# Designing a minibinder against a MafI family immunity protein

The target, a MafI family immunity protein from Eubacteriales: MILIQEIEKTFPNIERFFTDQELYAFQHCSYHELELYDIGLGSLIETQLLQADKELMGTFAAYQIDQLQDMKRMILRLFWLHLQEREDTLF

The starting design, a 78-residue minibinder: SEEVEELIERYRRARRAAQAFQEDVEEEMQAIRRSGGADAPREVRRLSRYREVLQEIFDEALAPLIEELRAVLRGRAA

Structure prediction before any mutation:
């Protein structure tokens, strides 16, 4: 549970990477379309979040996750799911 | 043989980490169920979706180790 909790702590910071229009587009893309965001949004997650957060990197290391590509893919996809859950709650 | 043993150990560590993740999530889901809160079913579904997505990535990280191990073992059988 620690891994999910540490990833969830990043969500407010990730939201700041988006304008409202960009966030709406991201929220409404399909799960399979998330691959298109791995380069752009994934790079922001890598450079702005992962490089500055020792606790998060330590948590990934505790789970033997040492590839930044895997880390950013995990964060990106959970953020997308978080946005889906937020929308469902409002309905 | 030393190379093979090292590769097996890398695989075992990665597999144990993926299992630990599954056990950690399952434990949290059980704790939520035991709490009996009105939102327990929704929270369990949320964690289950997160688990499925993360497990896919754990599995993808294991796949290259498995392929490398198979290649080494095939080379030794030849």
């Amino acid at each position: 549970m620690i891994l999910i909790q540490e990833i969830e702590k990043t969500f407010p910071n990730i939201e700041r990477f988006f304008t409202d229009q960009e966030l709406y587009a991201f929220q409404h893309c399909s799960y399979h379309e998330l691959e298109l965001y791995d380069i752009g949004l994934g790079s922001l997650i890598e450079t702005q979040l992962l490089q500055a957060d020792k606790e998060l990197m330590g948590t990934f290391a505790a789970y033997q996750i040492d590839q930044l590509q895997d880390m950013k893919r995990m964060i990106l996809r959970l953020f997308w799911l978080h946005l889906q859950e937020r929308e469902d709650t409002l309905f | 043989s030393e190379e093979v043993e090292e590769l097996i150990e890398r695989y075992r560590r990665a597999r144990r980490a993926a299992q630990a993740f599954q056990e950690d999530v399952e434990e949290e889901m059980q704790a939520i169920r035991r709490s009996g809160g009105a939102d327990a079913p929704r929270e369990v579904r949320r964690l289950s979706r997160y688990r499925e997505v993360l497990q896919e990535i754990f599995d993808e990280a294991l796949a290259p180790l498995i392929e490398e191990l198979r290649a080494v073992l095939r080379g030794r059988a030849a």

The site is largely helical. It combines the target's hydrophobic Leu3, Ile4, Met74, Leu78 and Leu81 with its charged Glu8, Arg73 and Glu85, and a loop carrying Tyr63 and Gln64. Two binder helices lie against it.

All structures and binding effects here are computed, not measured. Each trial mutates the best design so far and is compared with it.

## The second helix and the target's helical face

With R49Y and Y50E, is the binder predicted to hold the target any differently? The binder's Arg49 forms a salt bridge with target Glu85, and its Tyr50 lies against Ile4, Glu8, Leu78 and Leu81.

Yes, its predicted hold is far weaker. The variant cannot be placed reliably. A likely problem is the new negative charge beside the target's leucines and Glu8, compounded by losing the salt bridge.

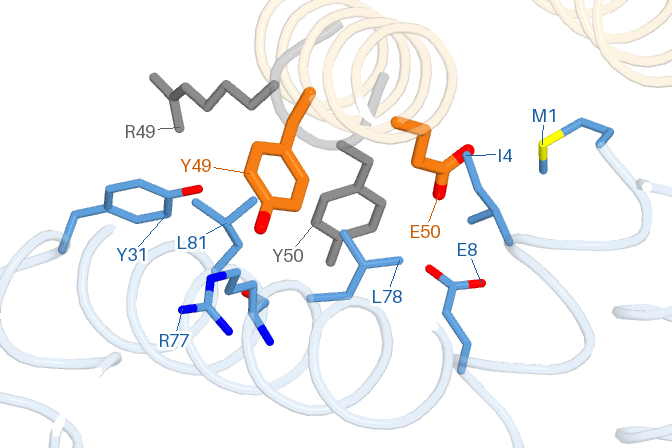
Y50E and R49Y laid onto the earlier pose near target Ile4, Glu8, Leu78 and Leu81, with old side chains gray, new ones orange and target residues blue. Dashes in these pictures mark polar contacts in a single prediction; a bond that most other predictions lack is treated as absent in the text.

Is complex formation predicted to be favoured or disfavoured by L54M and I57T? The binder's Leu54 touches target Met74 and Leu78, and its Ile57 touches Asp70, Arg73 and Met74.

Strongly disfavoured. Met54 keeps both partners, while Thr57 loses Asp70. Smaller, polar threonine probably covers this surface less well, though flexible methionine may share the blame.

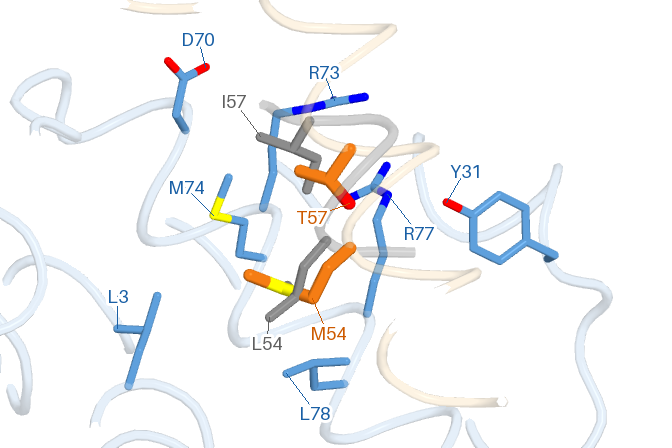
I57T and L54M with target Asp70, Arg73, Met74 and Leu78.

## Contacts along both helices

Does the A17S and E56N variant enhance predicted binding? The binder's Ala17 rests against target Tyr63 and Gln64, and its Glu56 hydrogen-bonds to Tyr31.

No, it reduces it. Ser17 hydrogen-bonds to the backbone of Tyr63, but Asn56 has no lasting target contact. The new bond may not repay the cost of taking a hydroxyl out of water.

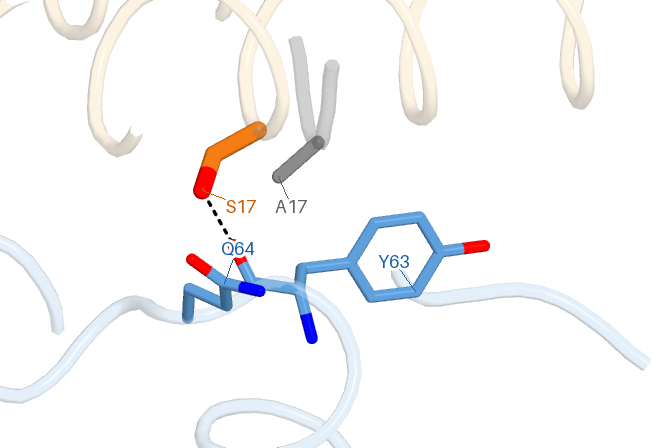
A17S with target Tyr63 and Gln64.

What is the expected effect of D24Y and R49Q on binding? The binder's Asp24 hydrogen-bonds to target Tyr63, and its Arg49 pairs with Glu85.

Strongly negative. Tyr24 lies against target Ile2 instead, and Gln49 only grazes Leu81. Trading two polar links for modest packing probably explains the loss.

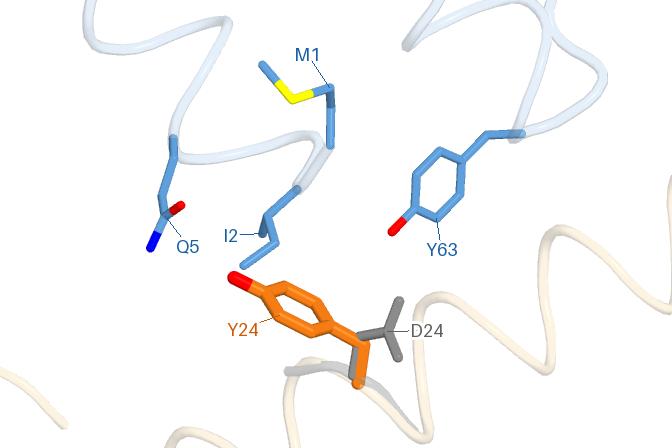
D24Y with target Ile2 and Tyr63.

Is predicted binding lower or higher after A17D and Y50F? The binder's Ala17 sits against target Tyr63 and Gln64, and its Tyr50 spans Ile4, Glu8, Leu78 and Leu81.

Much lower. No dependable bound arrangement emerges. Aspartate may force a charge into a tight spot, while phenylalanine lacks a hydroxyl that could suit Glu8. The two effects cannot be separated.

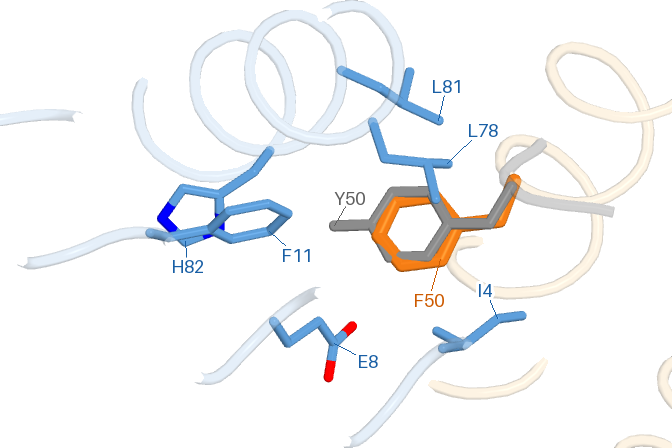
Y50F with target Ile4, Glu8, Leu78 and Leu81.

Do F21M and R46H change the binder's modelled hold on the target? The binder's Phe21 touches target Leu3, Ile4 and Tyr63, while its Arg46 forms a salt bridge with Glu8 and touches Glu85.

Yes, the modelled hold weakens sharply, and the binder's placement becomes uncertain. Short, mostly neutral histidine is probably a poor partner for the glutamates, and methionine lacks the broad face of a ring.

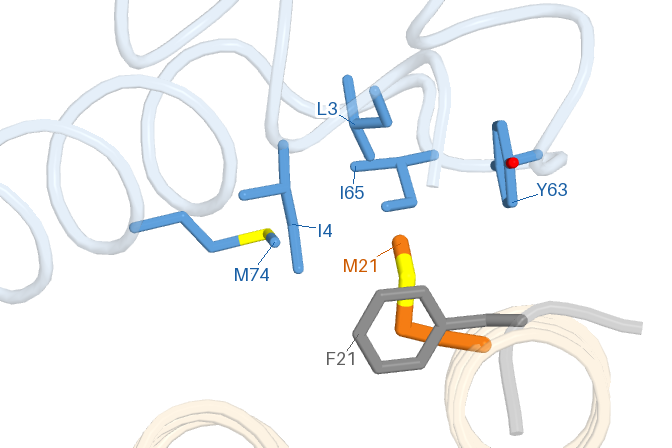
F21M with target Leu3, Ile4 and Tyr63.

Do V53F and E56M favour or disfavour the predicted complex? The binder's Val53 sits among target Tyr31, Arg77 and Leu81, and its Glu56 hydrogen-bonds to Tyr31.

They strongly disfavour it. Phe53 keeps those partners and adds Trp80, while Met56 touches Tyr31 without the hydrogen bond. Contacts shift elsewhere too, suggesting that the bulky ring disturbs how the helices sit.

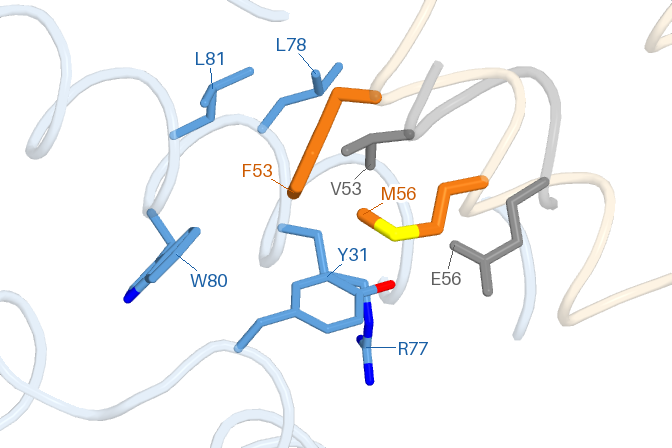
V53F and E56M with target Tyr31, Arg77, Trp80 and Leu81.

## The target's loop and acidic patch

Are A20R and R46K expected to enhance binding? The binder's Ala20 only brushes target Tyr63, while its Arg46 pairs with Glu8 and touches Glu85.

Yes, predicted binding improves, and this becomes the best design so far, with both mutations carried forward. Arg20 lies against Tyr63 and hydrogen-bonds to the backbone of target Ala62. Lys46 preserves the charge and both contacts. Arginine's longer reach at position 20 is a plausible source of the gain, although neither mutation is tested alone.

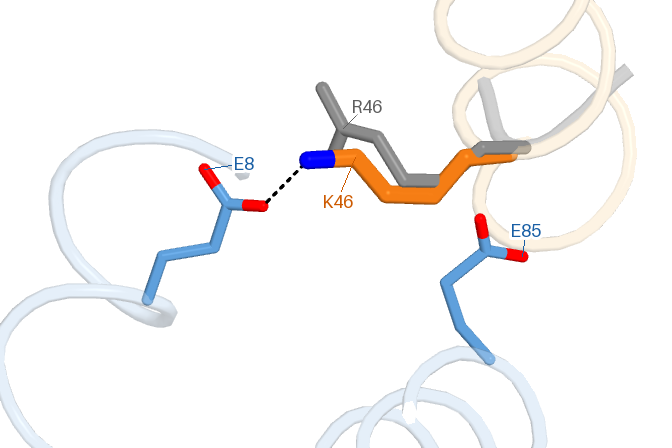
R46K with target Glu8 and Glu85.

How do V25I and K46Y affect predicted binding? The binder's Val25 grazes target Ile4, and its Lys46 pairs with Glu8 and touches Glu85.

Very negatively. Ile25 finds no consistent partner, and Tyr46 keeps only Glu85. As with histidine here, losing the positive charge facing Glu8 is the likely cost.

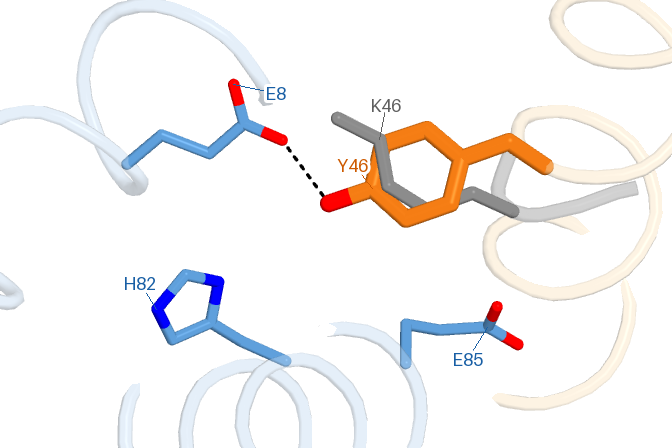
K46Y with target Glu8 and Glu85.

## The hydrophobic patch and its edges

Do E28K and V53W leave computed binding lower or higher? The binder's Glu28 touches target Ile2, and its Val53 meets Tyr31, Arg77 and Leu81.

Far lower. The model offers no trustworthy complex. Tryptophan, even larger than phenylalanine, probably crowds position 53, though the charge reversal at 28 may contribute.

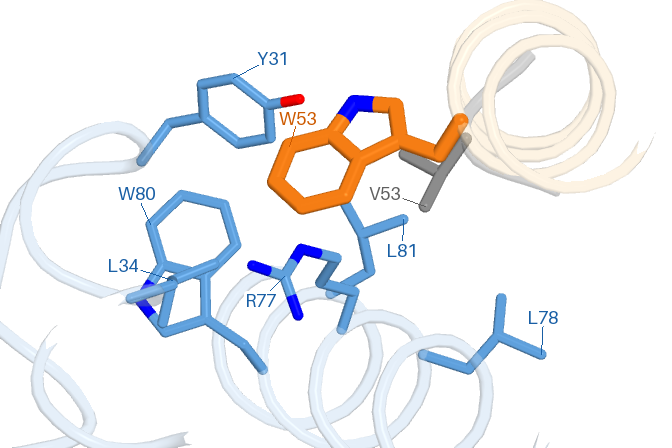
V53W with target Tyr31, Arg77, Trp80 and Leu81.

If we swap in L54H and E60T, does the predicted hold change? The binder's Leu54 lies against target Met74 and Leu78, and its Glu60 forms a salt bridge with Arg73.

Yes, it is predicted to loosen greatly. His54 keeps only Met74, and Thr60 hardly reaches Arg73. The binder's Phe58 also loses target Leu3, Ile65 and Met74. A polar ring probably disrupts this hydrophobic cluster, on top of the lost salt bridge.

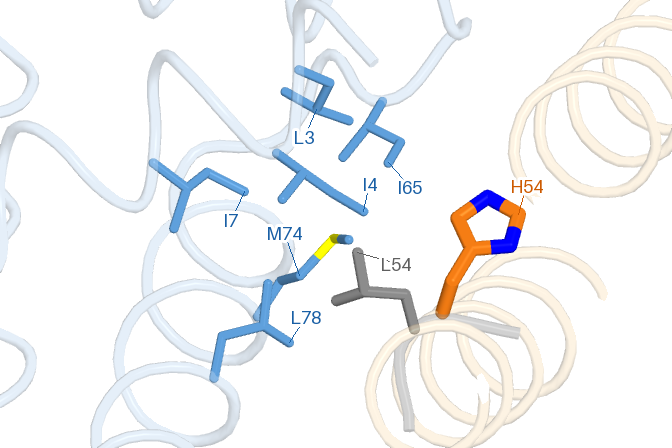
L54H with target Leu3, Ile65, Met74 and Leu78.

Is the modelled complex favoured or disfavoured by R49K and I57W? The binder's Arg49 pairs with target Glu85, and its Ile57 touches Asp70, Arg73 and Met74.

Heavily disfavoured. Lys49 keeps the charge but only skims Leu81 and Glu85. Trp57 trades Asp70 for Arg77, and the binder's Phe58 loses Leu3 and Met74. Tryptophan may wedge the surfaces apart, while lysine seems unable to reproduce arginine's salt bridge.

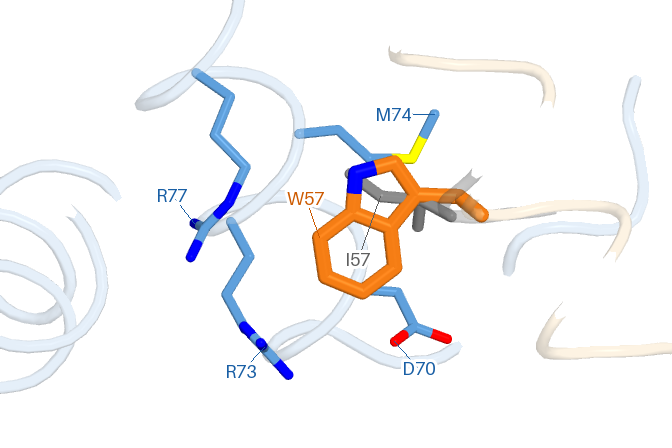
I57W with target Asp70, Arg73, Met74 and Arg77.

Does combining F21M with R42I enhance predicted binding? The binder's Phe21 covers target Leu3, Ile4 and Tyr63, and its Arg42 touches Thr89.

No, it lowers it. Met21 loses Ile4, and Ile42 is left almost out of reach of Thr89. Both trials with Met21 fare worse, suggesting that the ring matters, but each includes a second mutation.

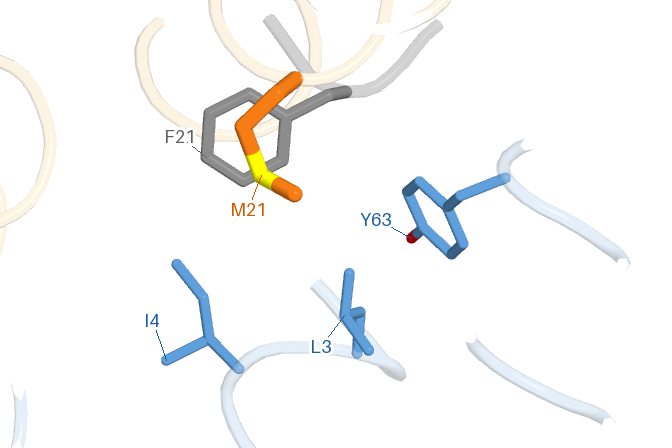
F21M with target Leu3, Ile4 and Tyr63.

What effect are R20K and V53D predicted to have on binding? The binder's Arg20 touches target Tyr63 and hydrogen-bonds to the backbone of Ala62, while its Val53 meets Tyr31, Arg77 and Leu81.

A strongly negative one. The binder's position cannot be established. Despite nearby Arg77, aspartate probably pays heavily for burial beside Leu81, and lysine may not reproduce the backbone bond.

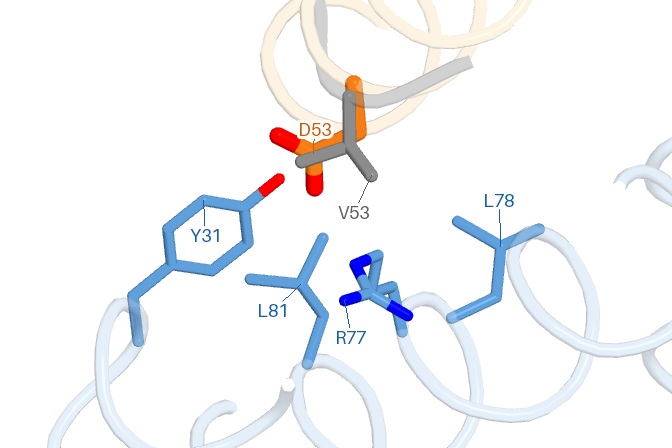
V53D laid onto the earlier pose, with target Tyr31, Arg77, Leu78 and Leu81.

After A17G and V53A, is expected binding lower or higher? The binder's Ala17 touches target Tyr63 and Gln64, and its Val53 touches Tyr31, Arg77 and Leu81.

Higher, so both mutations join the best design so far. Gly17 only brushes its two partners, and Ala53 lightly touches Tyr31, Leu78 and Leu81. The binder's Asp24 gains packing against Tyr63, while its Glu56 loses the hydrogen bond to Tyr31, which therefore looks dispensable. The contacts alone do not explain the gain. Smaller residues may let the helices settle better, which fits the losses with larger or more polar ones at both positions.

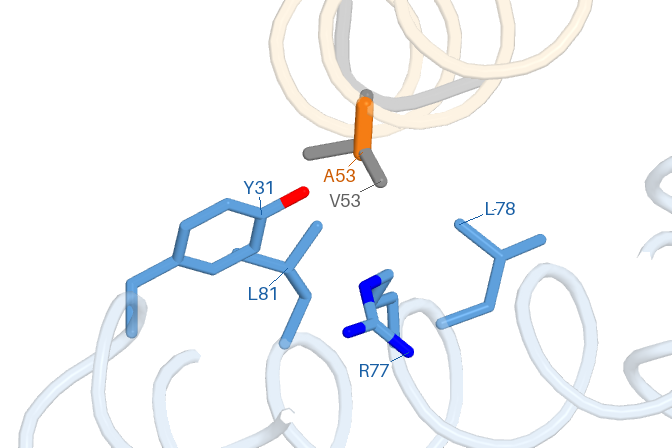
V53A with target Tyr31, Arg77, Leu78 and Leu81.

With R51Q and L54I, is the binder expected to hold on any differently? The binder's Arg51 grazes target Ile4, and its Leu54 now touches Leu3, Met74 and Leu78.

Not really: predicted binding is about the same, and neither mutation is kept. Gln51 makes no persistent target contact, and Ile54 keeps Met74 and Leu78. Position 51 seems peripheral, and isoleucine probably preserves enough of leucine's branched, hydrophobic bulk.

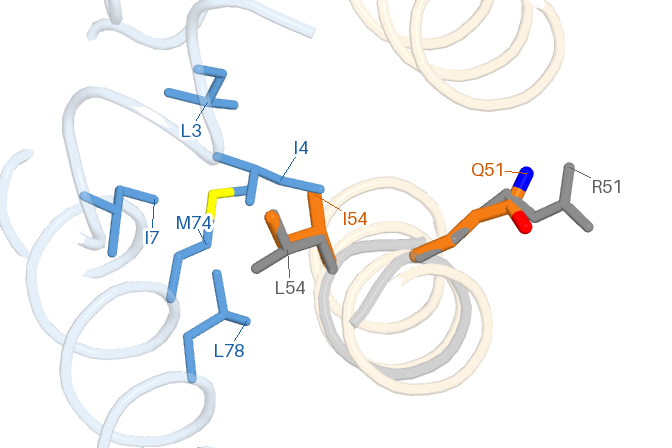
L54I and R51Q with target Leu3, Ile4, Met74 and Leu78.

## What this target wants

The best design overall carries A17G, A20R, R46K and V53A. It is predicted to bind far better than the start, with a confidently modelled interface.

Its sequence: SEEVEELIERYRRARRGAQRFQEDVEEEMQAIRRSGGADAPREVRKLSRYREALQEIFDEALAPLIEELRAVLRGRAA

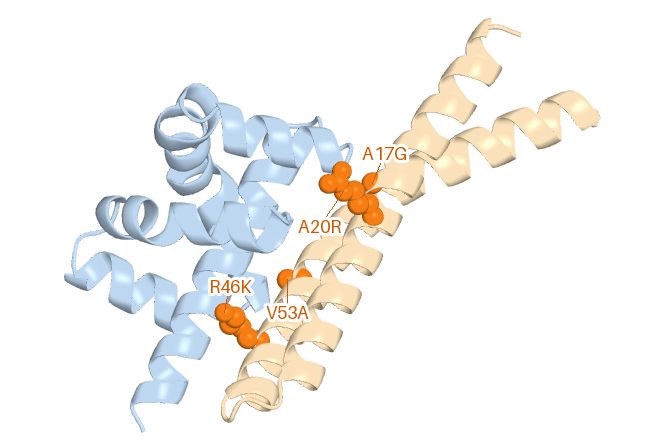
The final complex, with the target pale blue, the binder pale orange and side chains that differ from the start as orange spheres.

The predictions favour a hydrophobic centre, with the binder's Phe21, Leu47, Tyr50, Leu54, Ile57 and Phe58 covering the target's Leu3, Ile4, Met74, Leu78 and Leu81. They favour aromatic rings at 21 and 50, leucine or isoleucine at 54, and isoleucine at 57. Leu47 and Phe58 are never mutated, so their support comes from contacts alone.

Around that centre, the predictions favour matched charges: lysine or arginine at 46 for target Glu8, arginine at 42 and 49 for Glu85 (with Arg49 also reaching Asp88), and glutamate at 60 for Arg73. At the target's loop, the binder's Arg20 and Asp24 supply hydrogen bonds to the Ala62 backbone and to Tyr63. Positions 17 and 53 appear to suit very small residues.

The predictions argue against bulky rings at 53 or 57, acidic residues at 17, 50 or 53, polar residues at 54 or 57, and breaking the salt bridges. Because every trial pairs two mutations, each single-position preference remains an inference.